User: The target is a bacterial DUF4136 domain-containing protein: MRFSSPLLALLLLVCGCTYTFRGQTAGDIKSVSIPVFENETAEFGLAERVTDELVRSFQRDGTLRIASADQADAILLGRITRVEDLPYTARADQTVEEYRFALSCVVELLNNRTQETIWSQTFNGWAVYPYTGSLENRDLAVEEAVGKLQQDLLNRIVGSW

The starting design is a 63-residue minibinder: SYNYVSKKYLRRLARRLKKYGGHDEELFKAVEEVPDNPDEAYAHATVKLYRKLRKAIKKAKAQ

Where do they meet?

Model: The site spans the target's hydrophobic strand residues Ile75, Leu77 and Leu110, loops bearing Val36, Glu38, Asp70 and Gln115, and a helix bearing Glu48. The binder covers it with its N-terminal loop and its first and third helices. All structures and binding effects here are computed, not measured.

User: Would the binder's Tyr2Gln mutant be expected to bind less well than the starting design?

Model: No, comparable binding is predicted. Tyr2, in the binder's N-terminal loop, has no stable contact, and glutamine only grazes target Ser68. The starting design stays.

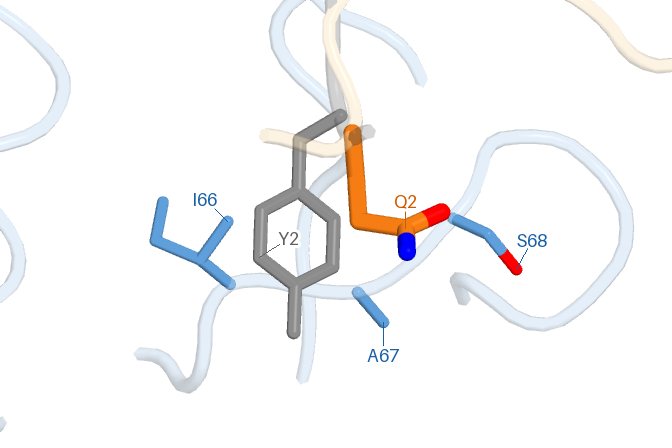
Tyr2Gln is shown near target Ile66, Ala67 and Ser68, with the old side chain gray, the new one orange and target residues blue. In every panel, a dashed line is a polar contact in that particular model; the text counts only contacts that most of the models share.

User: Is Tyr9Trp+His44Ser predicted to bind worse?

Model: Yes, worse, so it is dropped. On the binder's first helix, Tyr9 rests against target Ala69, Asp70 and Ile75 and hydrogen-bonds to Asn112 and Gln115. On its third, His44 meets target Val36 and hydrogen-bonds to Glu48. The mutant cannot be placed reliably, and neither mutation can be blamed alone.

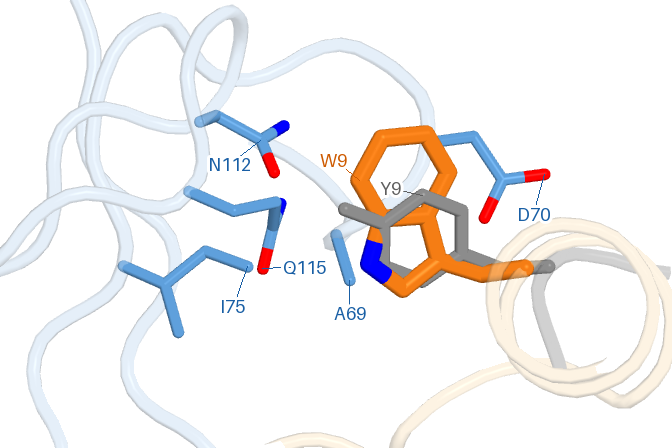
Tyr9Trp is shown with target Ala69, Asp70, Ile75, Asn112 and Gln115.

User: Were the binder to carry Lys48His+Arg54Thr, how would it fare?

Model: Likely worse than the starting design, which stays. Both sit on the binder's third helix, where residue 48 only brushes target Glu38 either way. Arg54, however, forms a salt bridge with target Glu108, lies against Leu110, and hydrogen-bonds to Thr117 and the Gln115 backbone. The short, neutral threonine loses nearly all of this, a plausible but unisolated cause.

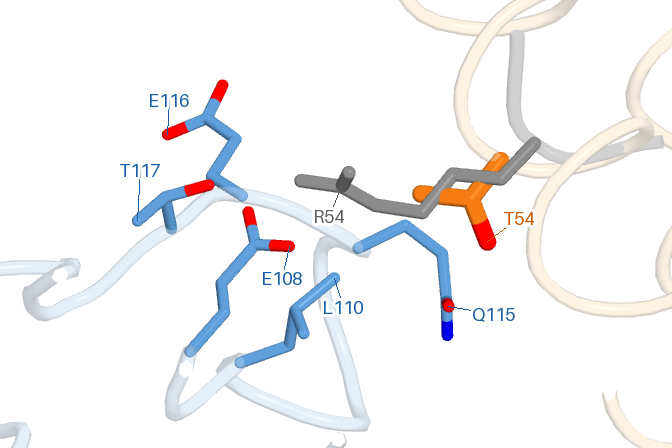
Arg54Thr is shown with target Glu108, Leu110, Gln115 and Thr117.

User: How does Tyr2Pro fare in the predictions?

Model: It fares better and becomes the best design so far. Neither residue holds a steady target contact, but neighboring binder Asn3 gains packing against target Val36. Proline restricts the backbone, so it may steady the loop in a useful shape.

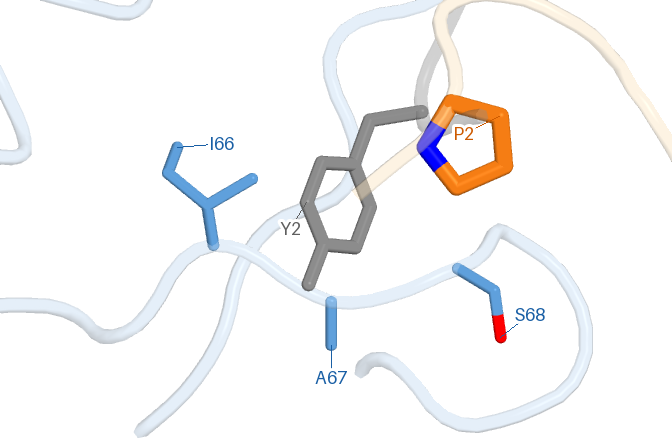
Tyr2Pro is shown near target Ile66, Ala67 and Ser68.

User: How would predicted binding shift if the binder took on Asn3Arg+Lys48Arg?

Model: It is predicted to strengthen, and both mutations are kept. In the binder's loop, Arg3 preserves asparagine's backbone hydrogen bond to target Val36, and adds packing against Glu48 and a salt bridge with Asp52. Binder residue 48 goes from simply touching target Glu38 to forming a salt bridge with it. Both arginines suit this acidic surface, though their shares of the gain cannot be separated.

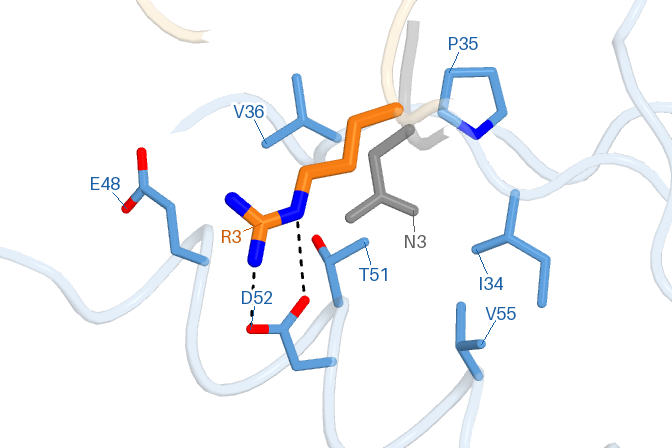
Asn3Arg is shown with target Val36, Glu48, Thr51 and Asp52.

User: Would Val47Arg be expected to bind less well than the best design so far?

Model: Yes, far weaker binding is predicted. Val47, on the binder's third helix, sits against target Glu38, and with arginine no dependable binding arrangement emerges. The long side chain may not fit, despite the opposite charge nearby. Valine stays.

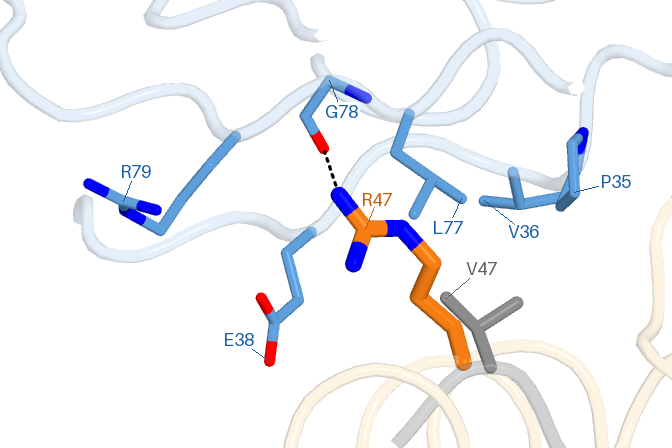
Val47Arg is shown with target Val36, Glu38, Leu77 and Arg79.

User: Is Arg51Phe expected to bind worse?

Model: Yes, far worse. From the binder's third helix, Arg51 lies against target Leu77 and Arg79 and hydrogen-bonds to the Gly78 backbone. Phenylalanine removes the like-charge pairing with target Arg79 but keeps only the packing there, while binder Tyr50 and Arg54 lose their hydrogen bonds to target Gln115. Arginine, which stays, may help seat this stretch of helix.

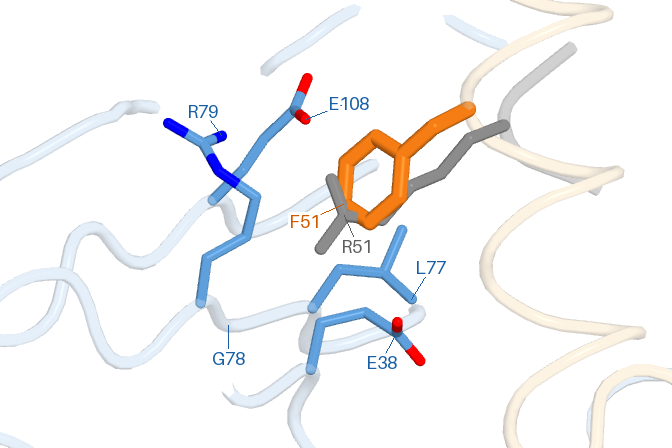
Arg51Phe is shown with target Leu77, Gly78 and Arg79.

User: Were the binder to carry Ser6Lys+Tyr9Ser, how would it fare?

Model: Likely worse, so neither is kept. In the binder's loop, Lys6 turns a glancing contact with target Asp70 into a salt bridge. Binder Ser9 touches target Ala69 and hydrogen-bonds to the Asp70 backbone, but lacks tyrosine's reach to Ile75, Asn112 and Gln115. The new polar contacts apparently fail to offset the losses.

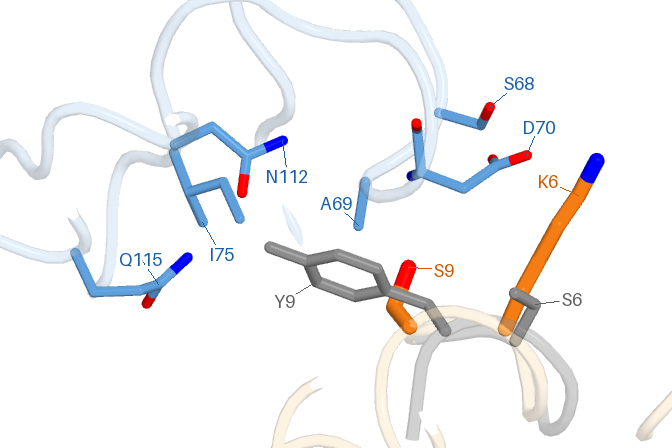
Ser6Lys+Tyr9Ser is shown with target Ser68, Ala69, Asp70 and Ile75.

User: Briefly, how does His44Ala fare in the predictions?

Model: It fares about equally, so histidine stays. Alanine gives up hydrogen bonds to target Glu38 and Glu48 and most contact with Val36, while binder Arg51 gains a salt bridge with target Glu38. Either that compensates, or histidine's bonds contribute little.

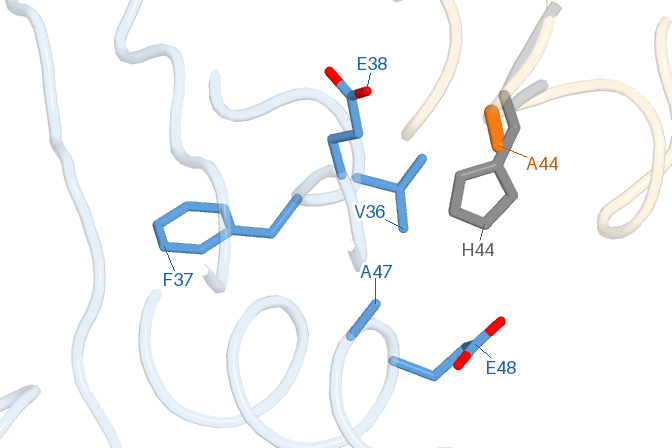
His44Ala is shown with target Val36, Glu38 and Glu48.

User: How would binding shift with Arg12Lys?

Model: It is not expected to shift. Arg12, on the binder's first helix, only skims target Asp70, and lysine keeps the charge without any lasting contact. There seems little to lose here, and the mutation is not adopted.

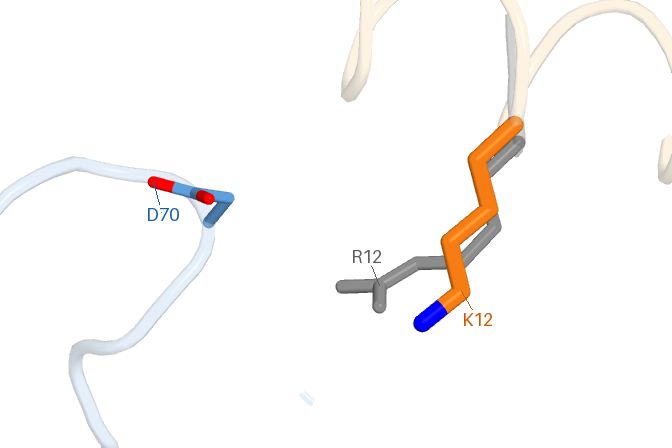
Arg12Lys is shown near target Asp70.

User: Would Val5Pro+Arg51Phe be expected to bind less well?

Model: Yes, much weaker binding is predicted, and both are dropped. Val5, in the binder's loop, nestles against target Pro35 and Ala69, whereas proline hardly reaches Ala69. Binder Phe51 meets target Glu38 and Leu77 but lacks the hydrogen bond to Gly78. Arg51Phe is already very costly alone, so proline's own effect is unclear.

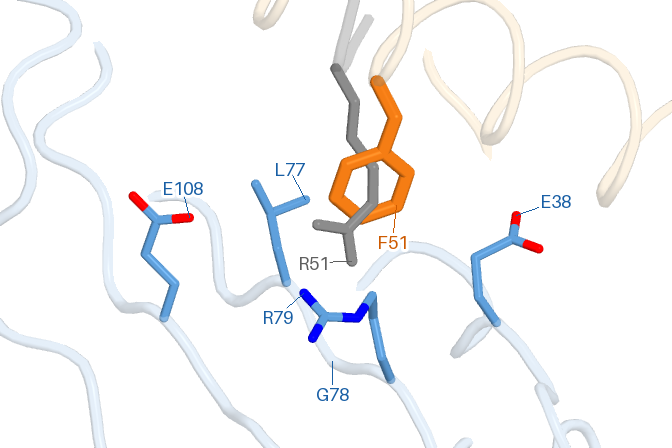
Arg51Phe is shown with target Glu38, Leu77 and Gly78.

User: Is Tyr9Leu predicted to bind worse?

Model: No, better, and it joins the best design so far. Leucine keeps the packing against target Ala69 and Asp70 while giving up Ile75 and the hydrogen bonds to Asn112 and Gln115. Binder Ser6 now hydrogen-bonds to both the side chain and backbone of target Asp70, though binder Arg48 loses its salt bridge. A more compact hydrophobic side chain may let the binder settle better against this target loop.

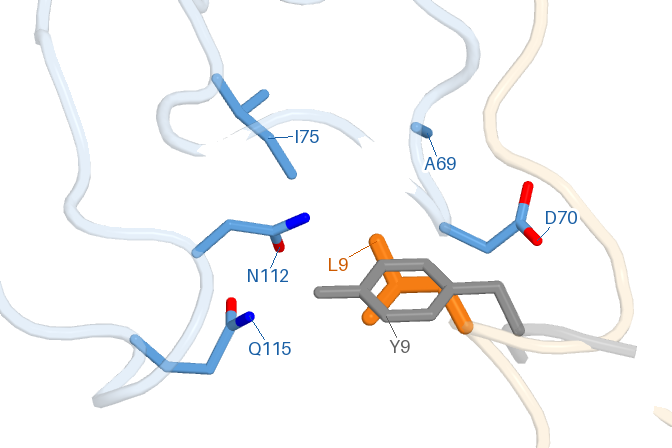
Tyr9Leu is shown with target Ala69, Asp70, Ile75, Asn112 and Gln115.

User: Were the binder to carry Tyr50Asp, how would it fare?

Model: Likely far worse, so tyrosine stays. On the binder's third helix, Tyr50 covers target Ile75, Leu77 and Leu110 and hydrogen-bonds to Gln115. The mutant has no trustworthy modelled position. Aspartate probably fits poorly because it is short and would bring a charge onto a hydrophobic patch.

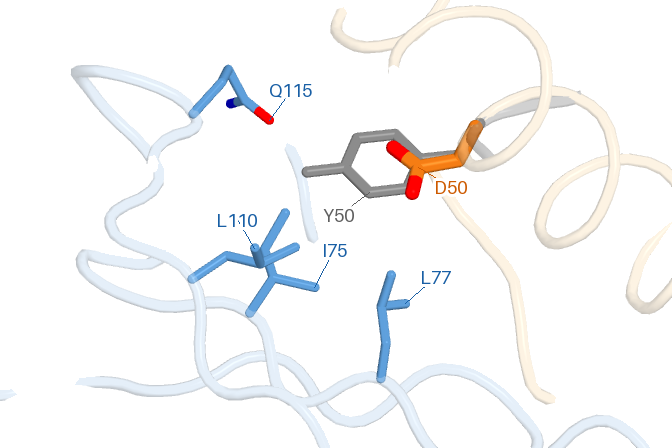
Tyr50Asp, laid onto the earlier design's pose, is shown with target Ile75, Leu77, Leu110 and Gln115.

User: In short, how does Leu9Val+His44Glu fare in the predictions?

Model: It fares worse and is set aside. Binder Val9 still touches target Asp70 but loses Ala69. Binder Glu44 trades target Val36 and Glu48 for contact with Glu38 and a hydrogen bond to the Asn39 backbone. Reduced packing, an added acid on an acidic surface, or both could be responsible.

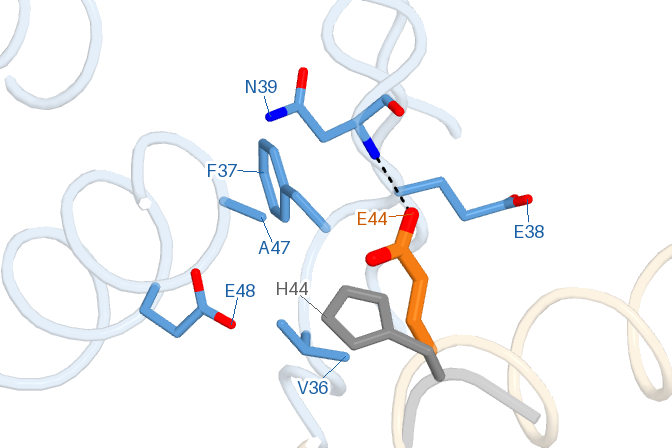
His44Glu is shown with target Val36, Glu38, Asn39 and Glu48.

User: How would binding shift if the binder took on Tyr50Ile?

Model: It is predicted to weaken, so tyrosine remains. Isoleucine retains target Leu77 but loses Ile75, Leu110 and Gln115. Hydrophobicity alone seems insufficient: the ring probably supplies the breadth to span the patch, and its hydroxyl a hydrogen bond at the edge.

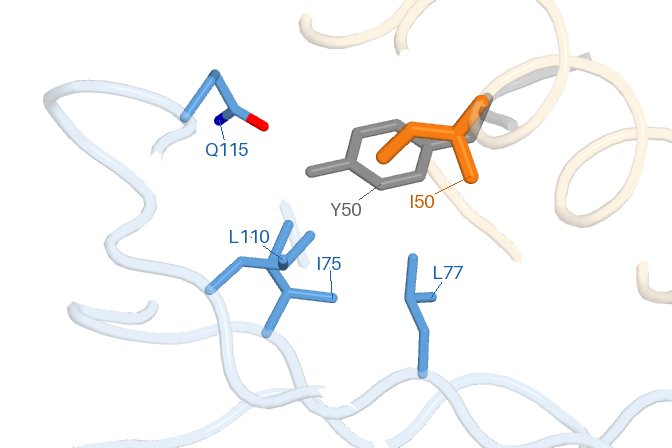
Tyr50Ile is shown with target Ile75, Leu77, Leu110 and Gln115.

User: Would Leu9Asp+Asp36Glu be expected to bind less well?

Model: Yes, far weaker binding is predicted, and neither is kept. Binder Asp9 still meets target Ala69 and Asp70 and adds a backbone hydrogen bond, but puts its negative charge beside that of Asp70. Binder Ser6 also loses its hydrogen bonds there. The binder's loop residue 36 has no steady contact either way, so repulsion at position 9 is the likelier cause, though it is not tested alone.

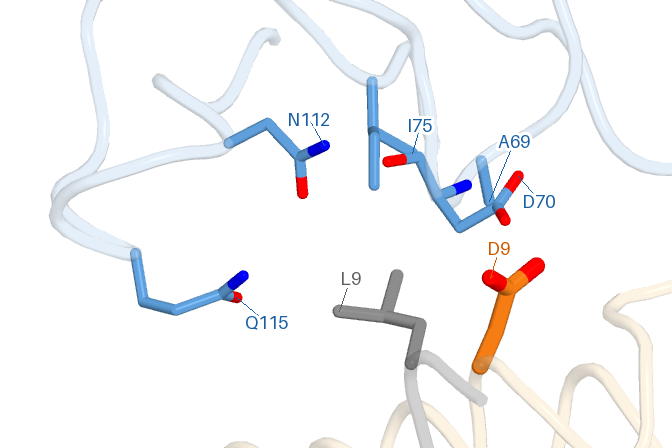
Leu9Asp is shown with target Ala69, Asp70 and Ile75.

User: Is Arg48Tyr expected to bind worse?

Model: No, about equally. In this design binder Arg48 only grazes target Glu38, and tyrosine does the same, suggesting that the charge matters little here. Arginine stays.

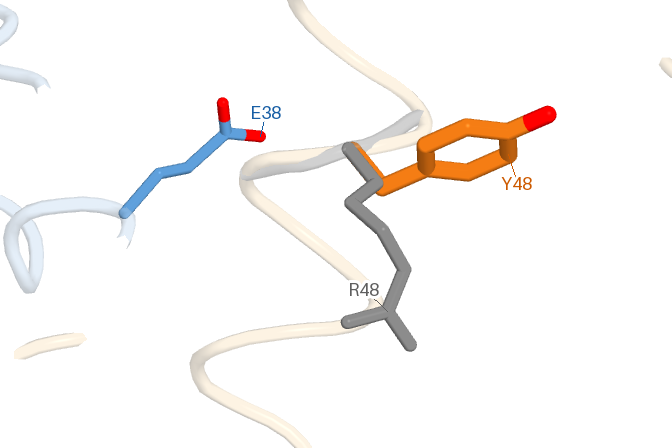
Arg48Tyr is shown near target Glu38.

User: Were the binder to carry Arg3Gln, how would it fare?

Model: Likely on par with the best design so far, which is unchanged. Glutamine keeps the backbone hydrogen bond to target Val36, leans on Val36 and Thr51 instead of Glu48, and replaces the Asp52 salt bridge with a hydrogen bond. A long, neutral polar side chain apparently serves as well.

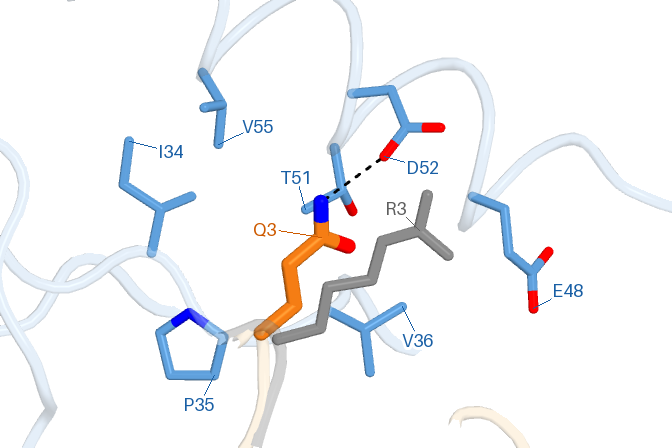
Arg3Gln is shown with target Val36, Glu48, Thr51 and Asp52.

User: With binder Leu9 now in place, how does Arg51Phe fare in the predictions?

Model: It fares worse and is not kept. The ring lies against target Glu38, Leu77, Gly78 and Arg79, but again cannot replace arginine's hydrogen bond to the Gly78 backbone. Binder Ser6 also loses some contact with target Asp70. Broader packing does not seem to repay these losses.

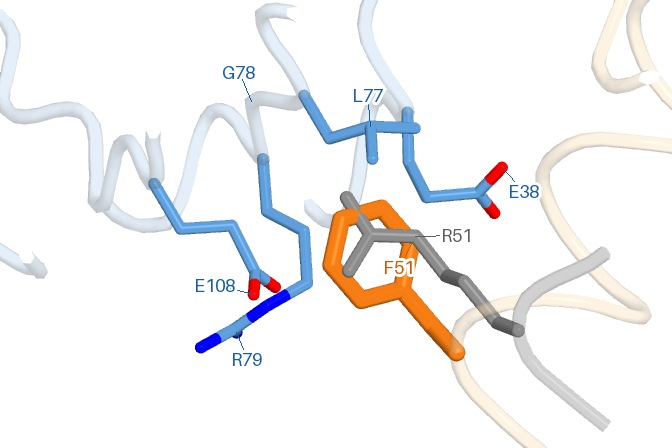
Arg51Phe is shown with target Glu38, Leu77, Gly78 and Arg79.

User: Which design is best overall?

Model: The one carrying Tyr2Pro+Asn3Arg+Tyr9Leu+Lys48Arg, which has a confidently modelled interface and is predicted to bind far better than the start: SPRYVSKKLLRRLARRLKKYGGHDEELFKAVEEVPDNPDEAYAHATVRLYRKLRKAIKKAKAQ

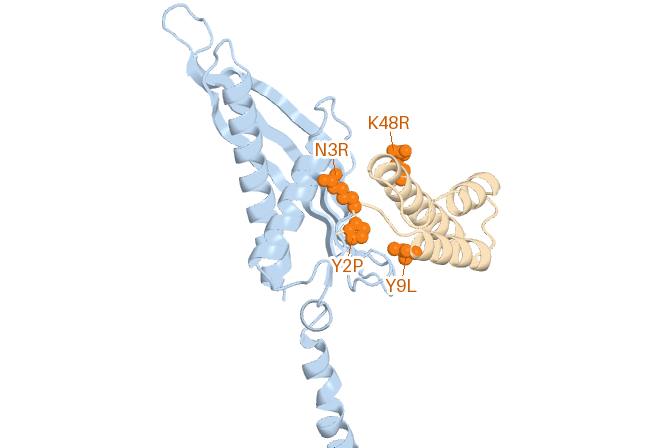
The whole final complex is shown with the target pale blue, the binder pale orange and the side chains that differ from the start as orange spheres.

User: What does this target want from a binder?

Model: The predictions favor a third helix anchored on the target's strands. That means a broad aromatic residue, binder Tyr50, over target Ile75, Leu77 and Leu110, with binder Arg51 reaching the target's Gly78 backbone and a compact valine at binder position 47. Binder Arg54, paired with target Glu108, probably matters too, although it is never changed alone.

Toward the binder's N-terminus, they favor proline at position 2, a long polar residue such as arginine or glutamine at 3 facing target Asp52, and leucine at 9 against target Ala69 and Asp70. The binder tolerates lysine at 12, alanine at 44 and tyrosine at 48.

They disfavor aspartate or isoleucine at binder position 50, phenylalanine at 51 and arginine at 47. Judging only from paired mutations, it also seems best to avoid shortening residue 54 or placing acids beside the target's Asp70 and Glu38.